# Varying a minibinder against a Neisseria colicin immunity domain-containing protein

The target was a colicin immunity domain-containing protein from Neisseria.

Target sequence: MKRTVFSKMAQDFFDGKTDAETFYNRFMDDWIANSSKPDDMRVPVPYIEQSLSLAVDSYCPVEFRDDMQPYDYDEEQLKRVVGIYLQTDDVDEAYRMMRRQGLI

Starting binder sequence: ISTKFLLNLLVDLKLKVFDTVRAVGKELSGLSEKIRRRKLHDLKRKMRDIVYEYAKIFQNNDLTEEEANALKEEAMQKIEDAVKN

Folding the sequences together gives this model.
């Protein structure tokens, strides 16, 4: 299954074309809007991008960094996670890479 | 359970959190925007803790799909109950 606009958003963030706050807000808004559509209107999304959405949801906005938890990501951690999801189409491989880097 | 099945469970739970936070957000009119955002963040945090707790159970046990679905429904109920407190 081909990568969608969600991977393009992630690539733009990884390349420094968008900041973490902009990427997070746009990605999650678009993800939820697509996920809320009826089946025949929903753009199909490969499993690697479904897994990416769970990771992007863990970003902690700057406003709430005073309350950041161990399972949250700052911008640097989000960039590392996104980089992993851009390198592989295999969710199990992505999880192994994240574990090696202490991201999960 | 398979990685695909696990991913679907976690996506379902996270969508439940989003929908619940959004619904509560619509009811928080009359507050400053900063206070509203902080209250929704705190609520989302509580619900995210529930999802994370169940994610550990799903990943660390040999569950049947029936057992995992029952636990997902239990998690959904806890997320709903978090609004009332």
């Amino acid at each position: 299954m081909k990568r969608t606009v969600f991977s393009k958003m992630a690539q733009d963030f990884f390349d420094g074309k968008t900041d973490a706050e902009t990427f997070y807000n746009r990605f999650m808004d678009d993800w939820i809007a697509n996920s809320s559509k009826p089946d025949d209107m929903r753009v199909p999304v490969p499993y690697i991008e479904q897994s990416l959405s769970l990771a992007v949801d863990s970003y902690c906005p700057v406003e709430f960094r005073d309350d950041m938890q161990p399972y949250d990501y700052d911008e640097e951690q989000l960039k590392r996670v996104v980089g992993i999801y851009l390198q592989t189409d295999d969710v199990d491989e992505a999880y192994r890479m994240m574990r090696r880097q202490g991201l999960i | 359970i398979s990685t695909k099945f696990l991913l679907n469970l976690l996506v379902d739970l996270k969508l439940k959190v989003f929908d619940t936070v959004r619904a509560v957000g619509k009811e928080l009119s009359g507050l400053s925007e900063k206070i509203r955002r902080r209250k929704l963040h705190d609520l989302k945090r509580k619900m995210r803790d529930i999802v994370y707790e169940y994610a550990k159970i799903f990943q660390n046990n040999d569950l049947t799909e029936e057992e995992a679905n029952a636990l997902k429904e239990e998690a959904m109920q806890k997320i709903e109950d978090a609004v009332k407190n």

All structures and outcomes here were predicted by a model rather than measured, and real binding may differ.

## Round 1: L10A

In the binder's first helix, L10 rested against target L54. The mutation L10A seemed not to matter for predicted binding. Alanine only grazed L54, and binder K14 lost its packing against target D57, which suggested that neither contact was essential. The starting design remained the parent sequence, the best so far and the base for further mutation.

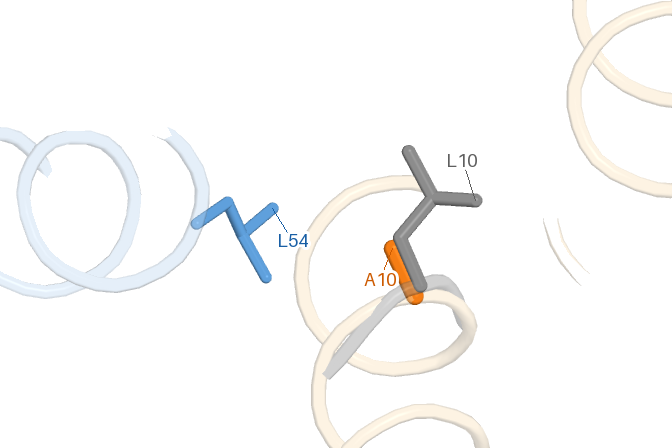
L10A beside target L54, with the old side chain in gray, the new one in orange and the target residue in blue. These views use one predicted model apiece and draw its polar contacts as dashes; a bond that most other predictions lack is treated as absent in the text.

## Round 2: Y52R

Y52, in the binder's second helix, lay against Y71 in a target loop. In the model, Y52R likely made the binder tighter than the parent sequence, and it was carried forward. Arginine also lay against Y71, while binder K14 lost its packing with target D57, so the contacts did not explain the gain. A positive charge may have suited this acidic loop.

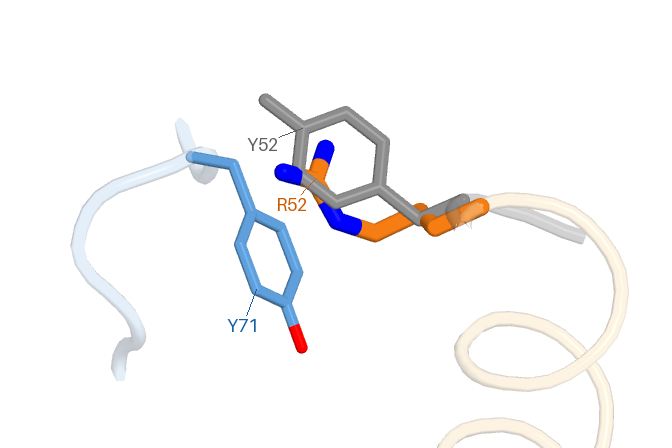
Y52R beside target Y71.

## Round 3: R48T

R48, also in the second helix, made a hydrogen bond to the backbone of target D57 and a salt bridge with target D72. What R48T did to predicted binding was improve it, and the variant became the parent sequence.

Threonine had no steady contact with the target, so no new interaction accounted for the result. Possibly the long arginine cost more to immobilize and strip of water than its bonds repaid.

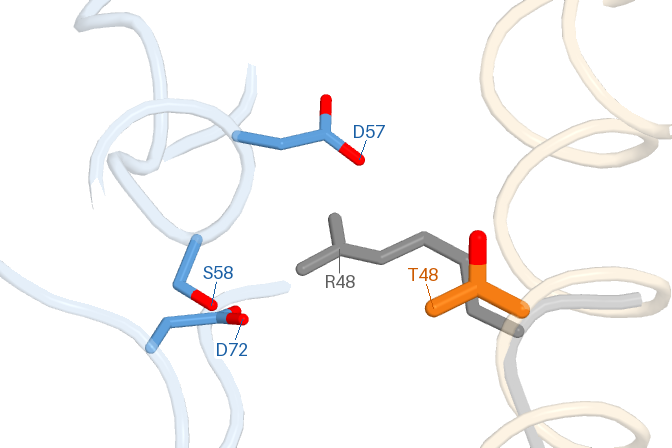
R48T with target D57, S58 and D72.

## Round 4: D19L

D19, in the first helix, only brushed target S36. D19L appeared to make no difference to modelled binding and was not kept. Leucine made slight contact with target I32 and S36, probably too little for its hydrophobic surface to count. Elsewhere, binder L15 gained packing against target I32 and binder K44 a hydrogen bond to target Y24, while binder T3 lost its packing with target D92.

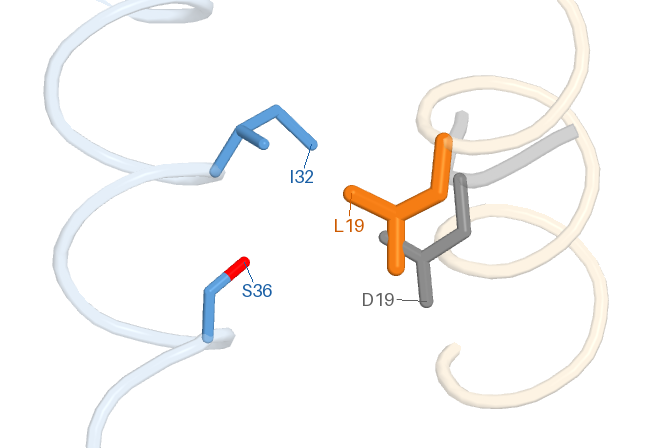
D19L with target I32 and S36.

## Round 5: R38W

R38, in the second helix, leaned on target F64 and formed a salt bridge with target D66. R38W was predicted to leave the binder neither tighter nor looser, so the parent sequence stood. Tryptophan gave up the salt bridge but lay against target F64 and D67, and binder R37 gained packing with target E63. The added surface contact may have offset the lost charge pair.

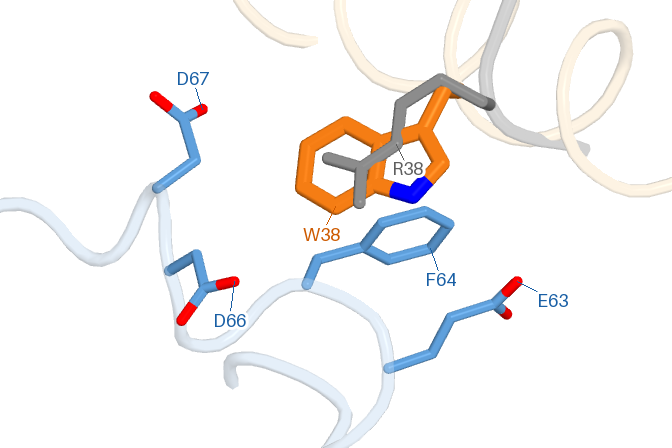
R38W with target E63, F64, D66 and D67.

## Round 6: F18N + D19L

Two neighbors in the first helix changed together. F18 had sat against target M28, I32 and D57, while D19 had grazed target S36. The computed effect of F18N + D19L was to improve binding, and both mutations entered the parent sequence.

N18 kept contact with I32 and formed a hydrogen bond to D57, while L19 lightly touched I32 and S36. Binder V11 and L15 gained packing against target Q50 and I32, respectively, and binder R22 gained a salt bridge with target D29. Binder T3 lost its packing with target V91.

Because D19L alone had been neutral on the same parent sequence, the gain probably came from F18N, perhaps with help from its neighbor. A phenyl ring offers a carboxylate no conventional hydrogen bond, so an amide plausibly made a better partner for D57.

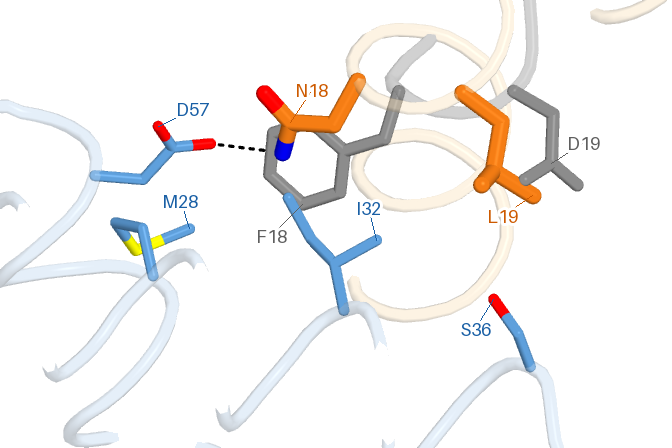
F18N + D19L with target M28, I32, S36 and D57.

## Round 7: R37E

R37, in the second helix, formed a salt bridge with target E63. The charge reversal R37E seemed to have no bearing on predicted binding and was set aside. Glutamate only skimmed target E63 and F64. The original pair may have been exposed to water, where salt bridges often contribute little.

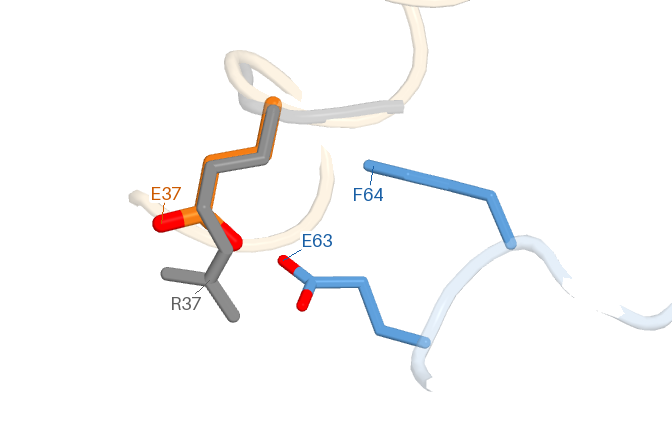
R37E with target E63 and F64.

## Round 8: L7I + R45Q

L7, in the first helix, nestled against target Y47, Q50 and S51. R45, in the second, formed salt bridges with target D67 and D72, bonded to the D67 backbone and touched target Q69. By prediction, L7I + R45Q likely made the binder neither tighter nor looser, and neither mutation was kept.

I7 contacted target Q50, S51 and V91, while binder N8 gained packing and a hydrogen bond with Y47, and binder T3 regained V91. Q45 lost the salt bridges but retained the backbone bond and the Q69 contact. Its charge may have been dispensable, although the two mutations could also have offset each other.

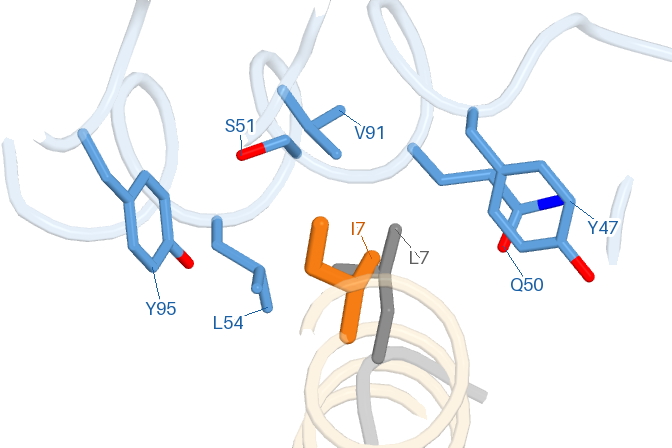
L7I with target Y47, Q50, S51, L54, V91 and Y95.

## Round 9: L7I

Here binder L7, which lay against target Y47, Q50 and S51, was changed alone. What L7I did to modelled binding was essentially nothing, and the parent sequence stayed.

Isoleucine again exchanged Y47 for target V91. Binder N8 hydrogen-bonded to Y47, and binder T3 settled against target V91 and Y95. The site apparently accepted either branched hydrophobic side chain, which implied that R45Q had also been close to neutral.

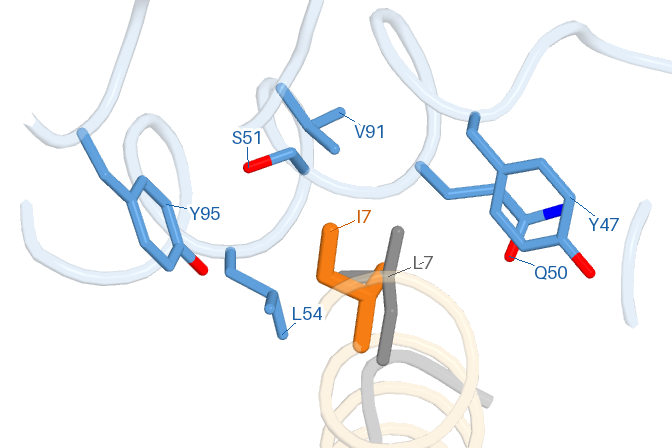
L7I among target Y47, Q50, S51, L54, V91 and Y95.

## Round 10: K34E + R45N

In the second helix, K34 scarcely reached target E63, whereas R45 engaged target D67, Q69 and D72. K34E + R45N seemed not to affect computed binding and was not carried forward.

E34 remained at the fringe of E63. N45 lost the salt bridges but hydrogen-bonded to D67 and still touched Q69, and binder T48 came against target Y71. A neutral hydrogen-bond donor again appeared adequate at position 45.

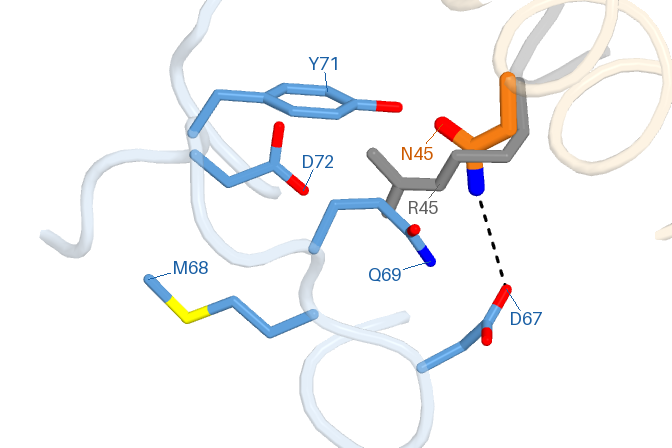
R45N with target D67, M68, Q69, Y71 and D72.

## Round 11: K14R

K14, in the first helix, lay along target L54 and D57 and formed a salt bridge with D57. K14R was expected to give a binder no tighter or looser than the parent sequence, so lysine stayed. Arginine preserved these contacts and added a hydrogen bond to the D57 backbone. Both residues offer an aliphatic stem and a positive tip, which probably made them interchangeable here.

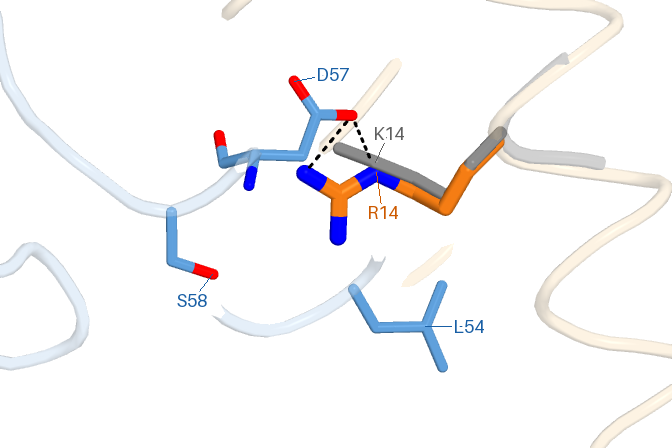
K14R with target L54, D57 and S58.

## Round 12: N18H

Binder N18 touched target I32 and hydrogen-bonded to target D57. The predicted effect of N18H on binding was negligible, and asparagine was retained.

Histidine kept the hydrogen bond and lay against target M28, I32 and D57, the same residues that phenylalanine had contacted. A ring therefore seemed acceptable if it could bond to D57, which pointed to polarity more than size as the useful property at this position.

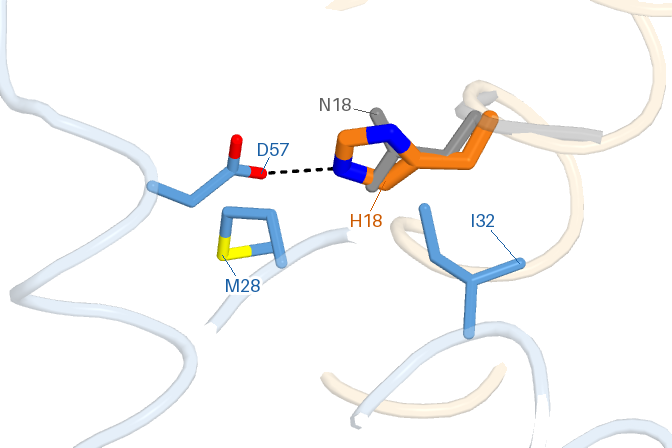
N18H with target M28, I32 and D57.

## Round 13: L7I + R45K

This round changed binder L7, beside target Y47, Q50 and S51, and binder R45, beside target D67, Q69 and D72. In the model, L7I + R45K likely left the binder about as tight as the parent sequence, which was kept.

I7 shifted from Y47 to target V91 as before, with binder N8 taking up Y47 and binder T3 touching V91. K45 retained the D67 salt bridge and the Q69 contact but lost the backbone bond and the pairing with D72. Every residue tried at position 45 had touched Q69 and made some polar contact with D67, and that may have sufficed.

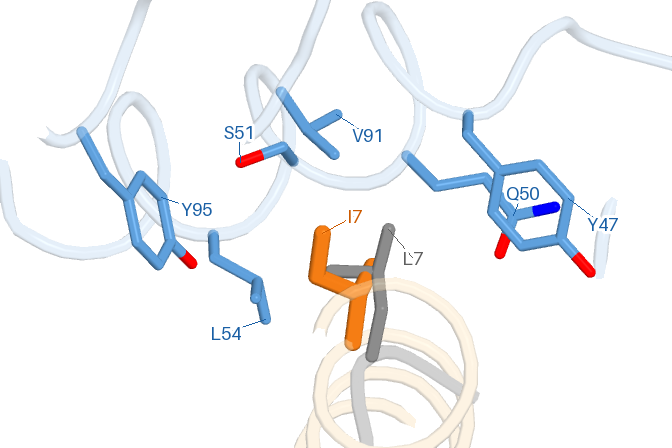
L7I shown with target Y47, Q50, S51, L54, V91 and Y95.

## Round 14: R37L + K44R

In the second helix, R37 paired with target E63, while K44 made a hydrogen bond to target Y24 and a salt bridge with target D57. R37L + K44R seemed not to matter for predicted binding, and the parent sequence stood.

L37 made only glancing contact with target E63 and F64. R44 traded the Y24 bond for one to the D57 backbone and kept the salt bridge. Position 37 again looked permissive, and the conserved charge probably cushioned the change at position 44.

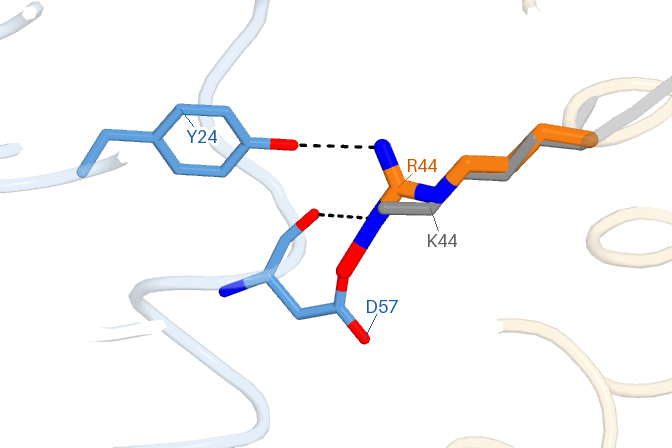
K44R with target Y24 and D57.

## Round 15: K14R + H41R

Binder K14 contacted target L54 and D57, and H41, in the second helix, rested on target F64 and hydrogen-bonded to target D67. What K14R + H41R did to computed binding was next to nothing, so neither mutation was adopted.

R14 preserved the packing and the salt bridge of lysine. R41 stayed against F64 without bonding to D67, which suggested that this bond was not critical.

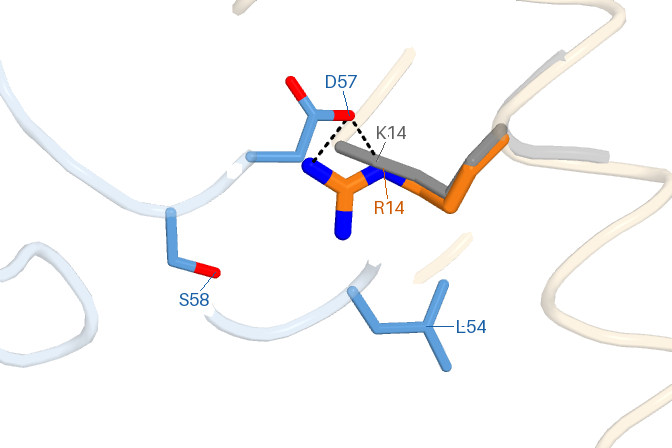
K14R beside target L54, D57 and S58.

## Round 16: R22M

R22, in the first helix, formed a salt bridge with target D29 and lay against target I32. R22M appeared not to alter modelled binding and was set aside. Methionine kept only the I32 contact. Either the salt bridge contributed little, or a more hydrophobic partner for I32 made up for it.

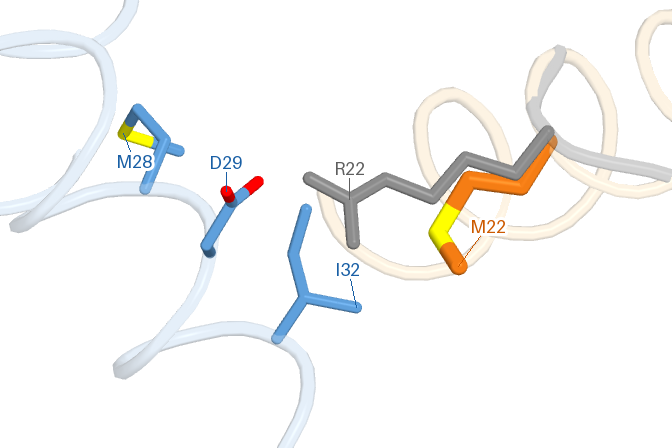
R22M with target M28, D29 and I32.

## Round 17: K4I

K4, near the start of the first helix, leaned against target Y47. K4I was predicted to make the binder neither tighter nor looser, and the parent sequence was unchanged. Isoleucine also contacted Y47, so a hydrocarbon surface seemed to serve with or without a charge.

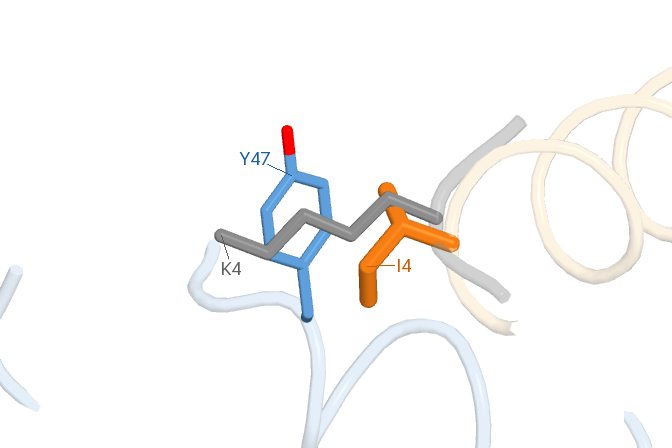
K4I beside target Y47.

## The best design

The highest-ranked variant was the one from round 6, carrying F18N + D19L + R48T + Y52R. Its predicted binding was far better than that of the starting design, and its interface was modelled with confidence.

Final binder sequence: ISTKFLLNLLVDLKLKVNLTVRAVGKELSGLSEKIRRRKLHDLKRKMTDIVREYAKIFQNNDLTEEEANALKEEAMQKIEDAVKN

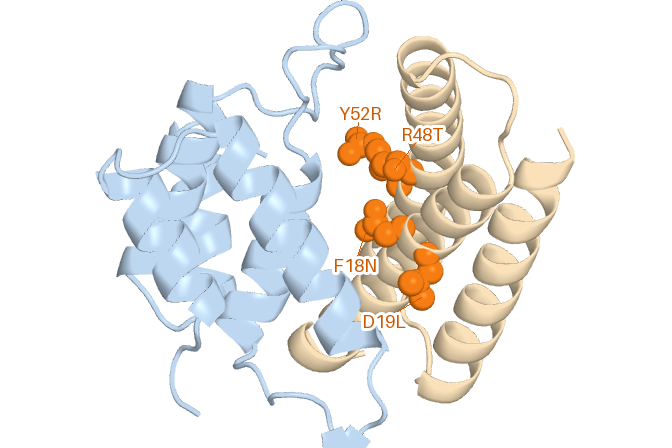
The whole final complex, with the target in pale blue, the binder in pale orange and the side chains that differ from the start as orange spheres.

## What this target wants from a binder

The predictions favored a first helix that laid hydrophobic side chains along the target's helices: binder L7 against Y47, Q50 and S51, binder V11 against Q50 and L54, and binder L15 against I32 and S35. Isoleucine served equally well at position 7, while positions 11 and 15 were never varied.

Target D57 was a focus of polar contacts. The favored designs met it with lysine or arginine at binder positions 14 and 44, where uncharged residues were not tested, and with a hydrogen-bonding asparagine or histidine at position 18.

The second helix followed the acidic target loop from E63 to D72. Every residue tried at binder positions 38 and 41 covered target F64, and position 45 accepted charged or neutral donors to target D67. Beside target Y71, the predictions preferred arginine to tyrosine at binder position 52, and at position 48 they preferred the small threonine.

The choices to avoid, by these predictions, were arginine at binder position 48, tyrosine at 52 and probably phenylalanine at 18. The salt bridges from binder positions 22, 37, 38 and 45 each appeared replaceable, and adding contacts did not by itself improve predicted binding.